A binder to this site has to accommodate two kinds of chemistry on one mostly helical surface: nonpolar side chains, which favor burial, and charged ones, which are costly to take out of water without a partner. The target was a bacterial coil containing protein, possibly a single domain of it.

Target sequence: MSEEVIKELEQRMAEIETLKSELWEQGQYDPMMEAEYWDCQIVIKQMKEGDQADVSDLEQKKHNGMIAAQQQIHKAAQEKK

The starting design was a 73-residue minibinder that faced the target with helices 2 and 3: MSTEEVLEEIKEKLLEFARETMEADPNVSMNEIRQRLYKVLVPILPENPDVDTNKAFEIFFEVLRAVDRIMAQ

Here is the predicted structure of the unmutated complex.
Amino acid sequence: MSEEVIKELEQRMAEIETLKSELWEQGQYDPMMEAEYWDCQIVIKQMKEGDQADVSDLEQKKHNGMIAAQQQIHKAAQEKK
Amino acid sequence: MSTEEVLEEIKEKLLEFARETMEADPNVSMNEIRQRLYKVLVPILPENPDVDTNKAFEIFFEVLRAVDRIMAQ
């Protein structure tokens, strides 16, 4: 039911926090994993508060991760040319 | 081919790859599948520059949520 899905998403967010810490110790950053973290939080909020939940701040954070990932992809493609 | 058709093809490719991965390794972790799916998605984006990257990322998140629910069962 919806509470089970929320718990699964909260566990996913906790796993992402652990993975982020491990990457940071290796000097690495994964912006798509960051965006996934906020995607989970958006879904949780909508399930708890309904379709009218104000997720604009969370969507901005998710979008910032997506922009960073897009920039990494474009940079890598340019360097291979 | 329209950009919406390319996006649908991306979704189908990611779902098929995830299914094949889980069948080949029933013990695969969610993080491993996530990493492999991203490696499938990344090369497609520069090859299809007219496709909206944000929409492709949203499809990626949709696929991840679907896979996560399958693995939780």

All structures and effects on binding came from computation, and none was measured. Each mutant was made from the baseline, the best design at that point, and compared with it.

## Mutant 1: F60N

Applied to the baseline, F60N was predicted to disfavor binding strongly. In binder helix 3, F60 had rested against target M32, whereas the smaller, polar asparagine kept no stable contact. The binder shifted, and its M30, P46 and L64 parted from target R12, A77 and E36, respectively. The ring may therefore have helped seat the whole binder.

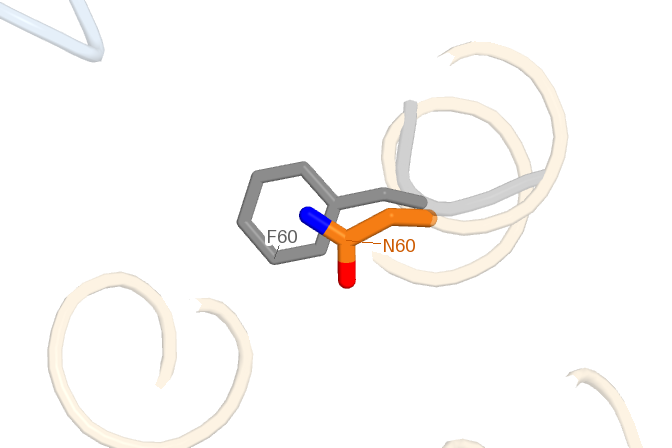
F60N, with the old binder overlaid on the new pose, the old side chain gray and the new one orange; target residues, blue in other close-ups, are too distant to appear. Here and below, any dashes link polar atoms that lie close in one sampled model; only those that persist from model to model count as bonds in the text.

## Mutant 2: R34G+E58K

As far as predicted binding went, R34G+E58K was highly detrimental. R34 in binder helix 2 had formed salt bridges with target D30 and E36, and E58 in helix 3 with target K62. The mutant could not be placed reliably on the target. Lost charge pairing was a plausible cause, although the replacements were not separated.

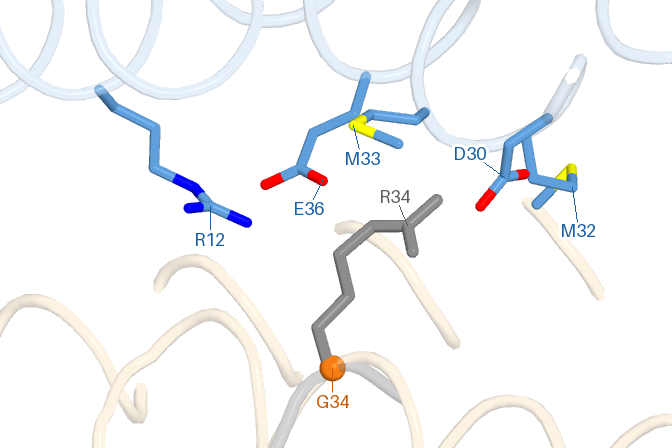
R34G overlaid on the earlier pose, with target R12, D30, M33 and E36.

## Mutant 3: F57D

Should the binder carry F57D, its affinity was expected to fall sharply. F57 in binder helix 3 had nestled among target M32, M66, A69, Q70 and I73, and no convincing complex emerged with aspartate. A short carboxylate probably could neither fill this largely nonpolar patch nor recover the cost of shedding water.

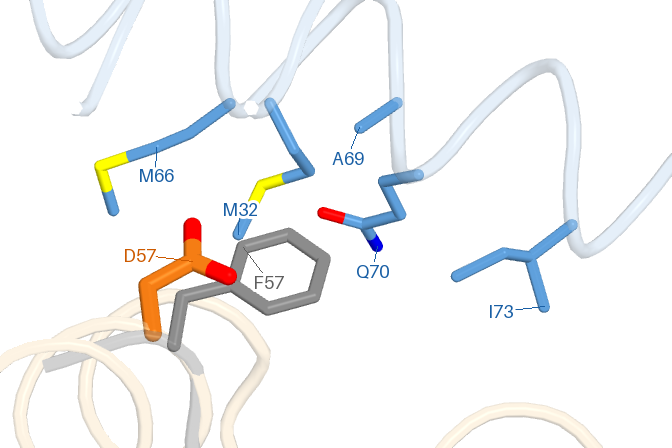
F57D overlaid on the earlier pose, with target M32, M66, A69, Q70 and I73.

## Mutant 4: R34H+Y38K

The computed verdict on R34H+Y38K was greatly reduced binding. In binder helix 2, R34 had paired with target D30 and E36, while Y38 lay against target M32. The mutant's placement was uncertain. Histidine is mostly neutral, and lysine puts a charge in place of a ring, so either could have contributed.

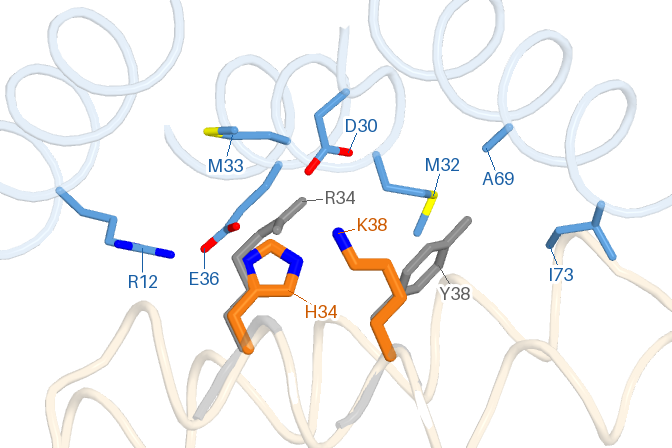
R34H+Y38K overlaid on the earlier pose, with target residues including D30, M32 and E36.

## Mutant 5: L45E+R65K

On the baseline, L45E+R65K strongly disfavored modelled binding. Binder L45 in helix 2 had only grazed target I73, whereas R65 in helix 3 had formed a salt bridge with target D39 and touched target V43. No dependable binding mode remained. Lysine's shorter reach or the new charge at a nonpolar position might have been responsible.

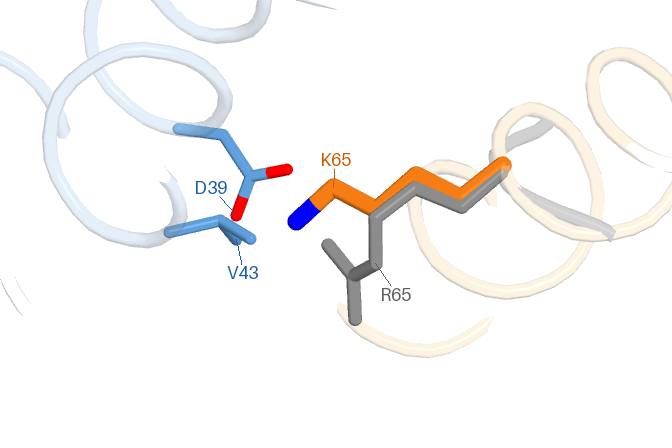
R65K overlaid on the earlier pose, with target D39 and V43.

## Mutant 6: F61D

For binding the target, F61D was predicted to be very harmful. F61 in binder helix 3 had contacted target M32, A35, E36, D39, K62 and M66. The mutant had no well-defined position, presumably because aspartate removed nonpolar surface and brought a negative charge close to the target's acids.

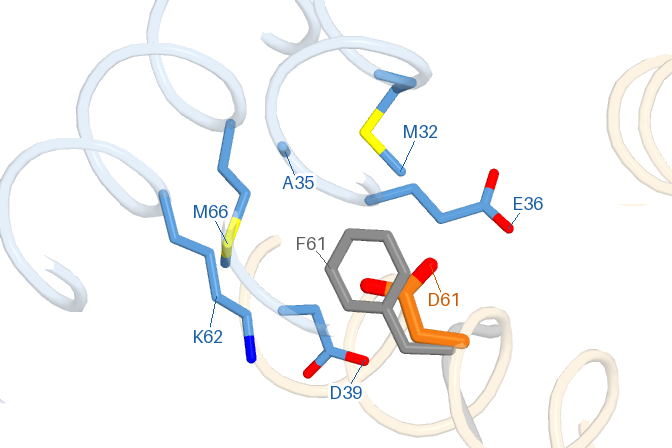
F61D overlaid on the earlier pose, with target M32, A35, E36, D39, K62 and M66.

## Mutant 7: L64F+A72G

Were the binder to carry L64F+A72G, its predicted affinity would drop steeply. These helix 3 residues had touched target E36 and E8, respectively, and the mutant gave no trustworthy arrangement. Phenylalanine may have crowded the interface, or glycine may have loosened the end of the helix.

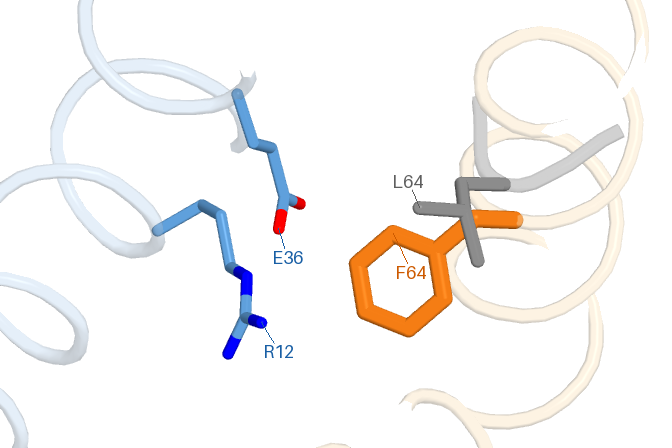
L64F, with target R12 and E36.

## Mutant 8: N54F

The verdict on N54F was improved binding in the prediction. N54 in binder helix 3 had packed only against target M66. Phenylalanine kept that contact and extended over target H63, I67 and Q70, probably burying more nonpolar surface than the small amide could. This mutant replaced the starting design as the baseline.

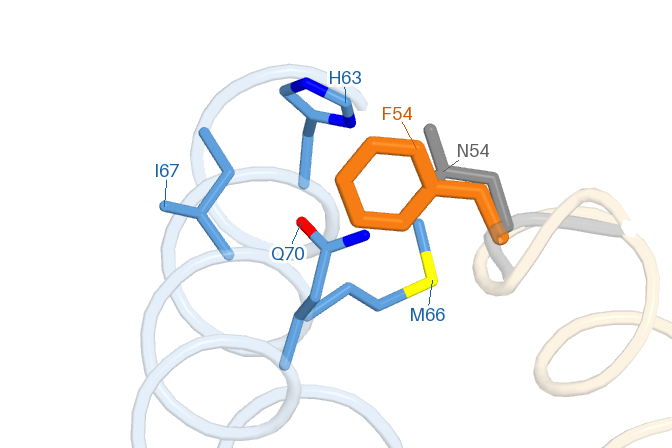
N54F, with target H63, M66, I67 and Q70.

## Mutant 9: R34H

Applied to the new baseline, R34H heavily disfavored predicted binding. Binder R34 had formed a salt bridge with target E36, despite the nearby like charge of target R12. Histidine hydrogen-bonded to both, but these bonds apparently could not substitute for the ion pair. Binder M30 also left target R12, and binder R65 exchanged target V43 for L9.

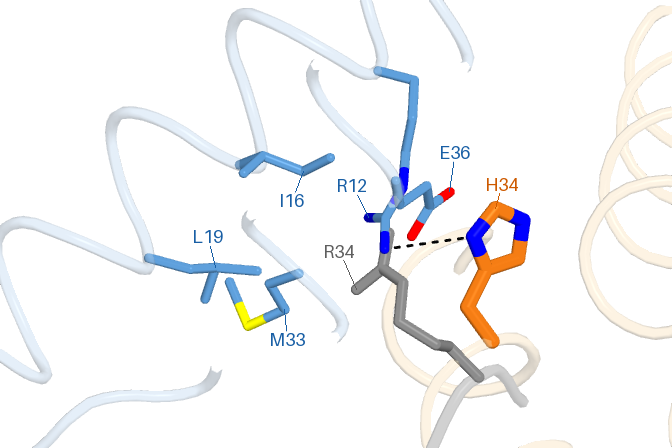
R34H, with target R12, I16, L19, M33 and E36.

## Mutant 10: V42T

As far as computed binding went, V42T was roughly neutral. At this helix 2 position, valine and threonine both lay against target I73. Their similar branched shapes probably preserved the fit despite the added hydroxyl. The baseline kept valine.

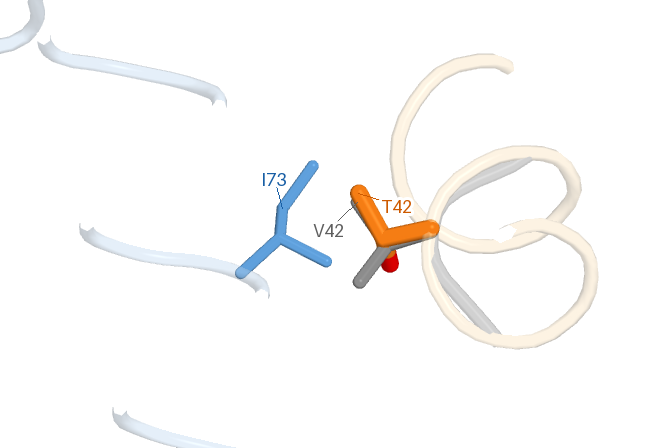
V42T, with target I73.

## Mutant 11: P46I

Should the binder carry P46I, its affinity was expected to hold about steady. P46 in binder helix 2 had touched target I73 and A77. Isoleucine retained only the latter, but binder L45 took up the contact with I73, perhaps compensating. The replacement was not carried forward.

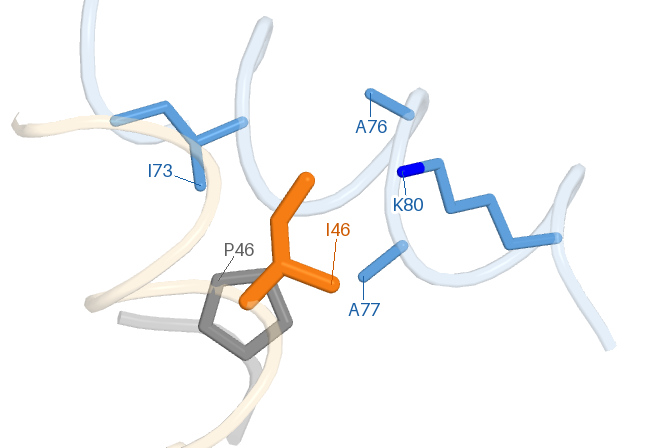
P46I, with target I73, A76, A77 and K80.

## Mutant 12: Y38V+F61I

The modelled verdict on Y38V+F61I was improved binding. In the binder, V38 gave up tyrosine's contact with target M32 and merely brushed target D30. I61 still met target M32, A35, E36 and D39, but no longer K62 or M66.

Elsewhere, binder N31 gained packing and a backbone hydrogen bond with target E15, binder Q35 reached target L19, and binder R34 no longer sat near target R12. Binder L64 and R65 lost contact with target E36 and V43, respectively. The smaller side chains may have let helix 2 settle more favorably, but neither could be credited alone. Both entered the baseline.

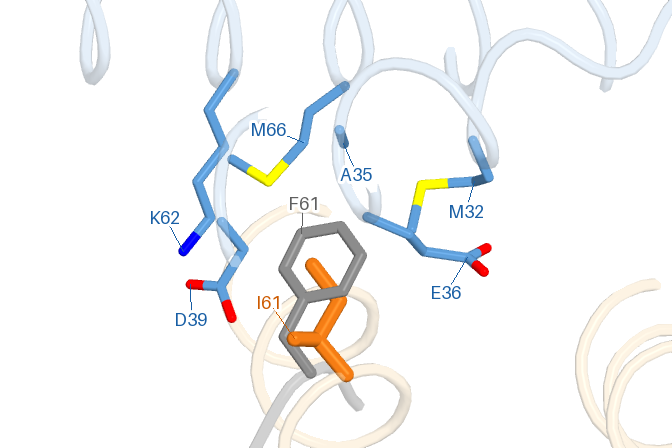
F61I, with target M32, A35, E36, D39, K62 and M66.

## Mutant 13: R69H

Added to the baseline, R69H was predicted to favor binding. Near the end of binder helix 3, R69 had scarcely reached target E8, whereas histidine lay against it and formed a hydrogen bond. The closer fit seemingly outweighed a new approach of like charges, binder D68 and target E15. H69 was retained.

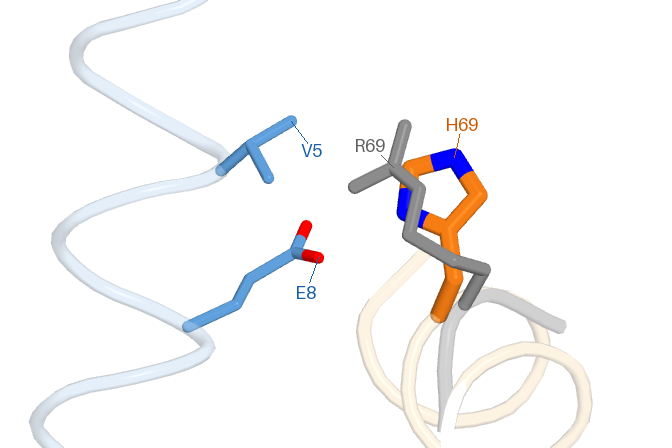
R69H, with target V5 and E8.

## Mutant 14: R34H

For predicted binding, R34H was highly detrimental on this baseline. The salt bridges from binder R34 to target D30 and E36 became hydrogen bonds, and histidine added packing against target M32 and M33. Binder L64 replaced F60 against target E36. As in mutant 9, the acidic patch appeared to need a positive charge more than extra contacts.

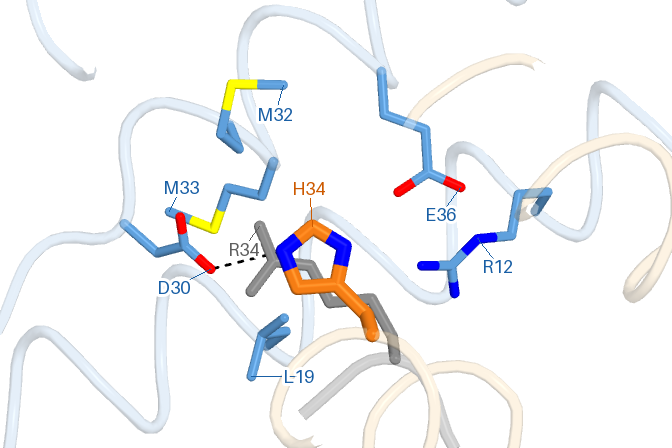
R34H, with target residues including D30, M32, M33 and E36.

## Mutant 15: V38K+A72N

Were the binder to carry V38K+A72N, its computed affinity would fall markedly. Binder K38 formed a salt bridge with target D30 and touched target M32, while N72 largely lost alanine's contact with target E8. Binder D68 gained a salt bridge with target R12, but binder N31 lost its hydrogen bonds to target R12 and E15. Those losses may have mattered, though the contacts did not clearly explain so large a decline.

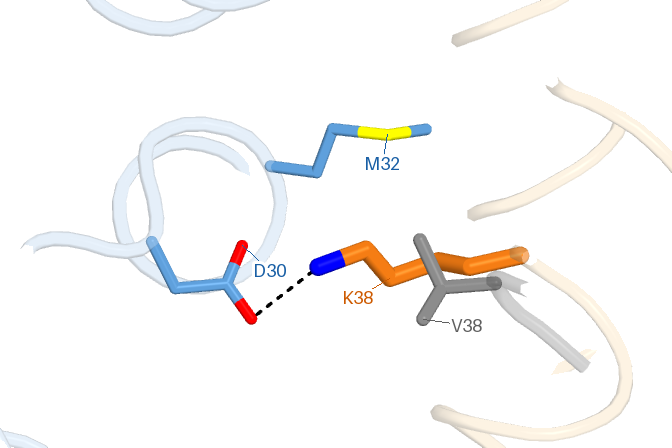
V38K, with target D30 and M32.

## Mutant 16: R65N+H69Y

The predicted verdict on R65N+H69Y was much weaker binding. In binder helix 3, R65 had paired with target D39 and touched target L9, and H69 had hydrogen-bonded to target E8. The mutant could not be positioned with confidence. Asparagine lacks arginine's charge and reach, and tyrosine is bulkier than histidine, so either could have been at fault.

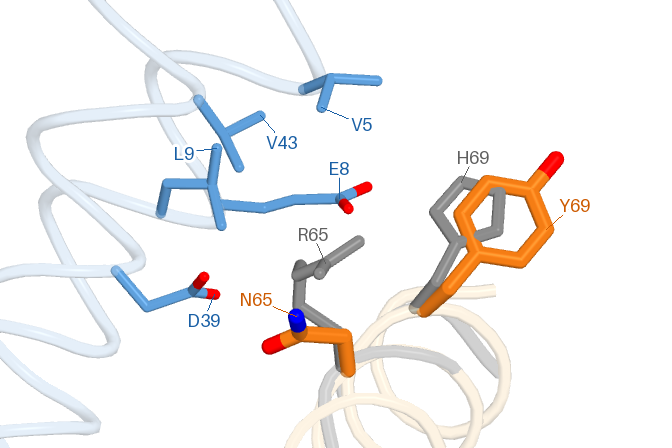
R65N+H69Y overlaid on the earlier pose, with target V5, E8, L9, D39 and V43.

## Mutant 17: Q35M+R65W

Applied to the baseline, Q35M+R65W strongly disfavored computed binding. In binder helix 2, M35 kept glutamine's contact with target L19. Binder W65 lay against target L9 and V43 but offered target D39 only a hydrogen bond, and binder H69 lost its hydrogen bond to target E8. The missing salt bridge was a likely cause, although neither replacement was tested alone.

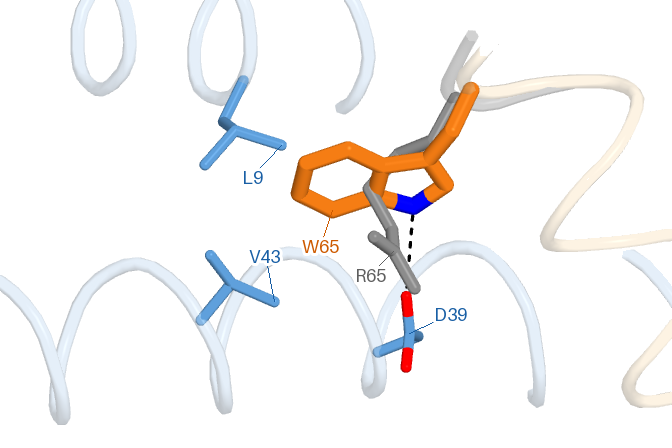
R65W, with target L9, D39 and V43.

## The resulting design and the target's preferences

The best design carried Y38V+N54F+F61I+R69H. It was predicted to bind far better than the starting design, through a confidently modelled interface.

Final sequence: MSTEEVLEEIKEKLLEFARETMEADPNVSMNEIRQRLVKVLVPILPENPDVDTFKAFEIFIEVLRAVDHIMAQ

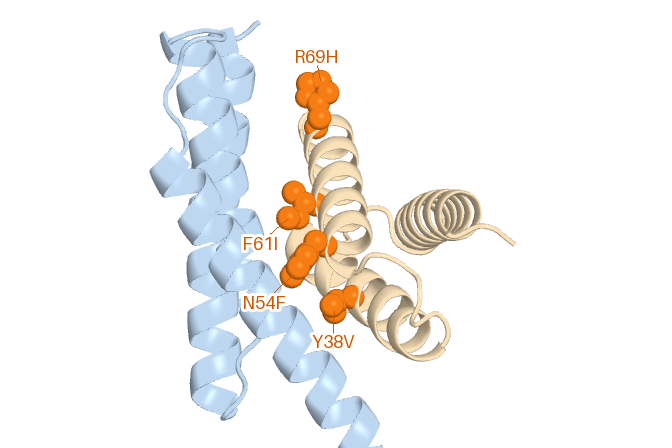
The final complex, with the target pale blue, the binder pale orange and side chains that differ from the start as orange spheres.

The predictions favored a nonpolar face on binder helix 3. Phenylalanine at 54 and 57 covered the target helix around M66 and Q70, while binder F57, F60 and I61 gathered around target M32. Position 61 did not need a ring, at least alongside V38. Toward the edge, binder positions 42 and 46 tolerated threonine and isoleucine without gain.

Around that face, the predictions favored partners for the target's acids: binder R34 for target D30 and E36, binder H69 for target E8, and probably binder R65 for target D39, although R65 was only changed together with other residues. Hydrogen bonds from binder N31 to target R12 and E15 also seemed worth preserving. The predictions argued against aspartate at binder position 57 or 61, asparagine at 60 and histidine at 34, and less directly against lysine at 38.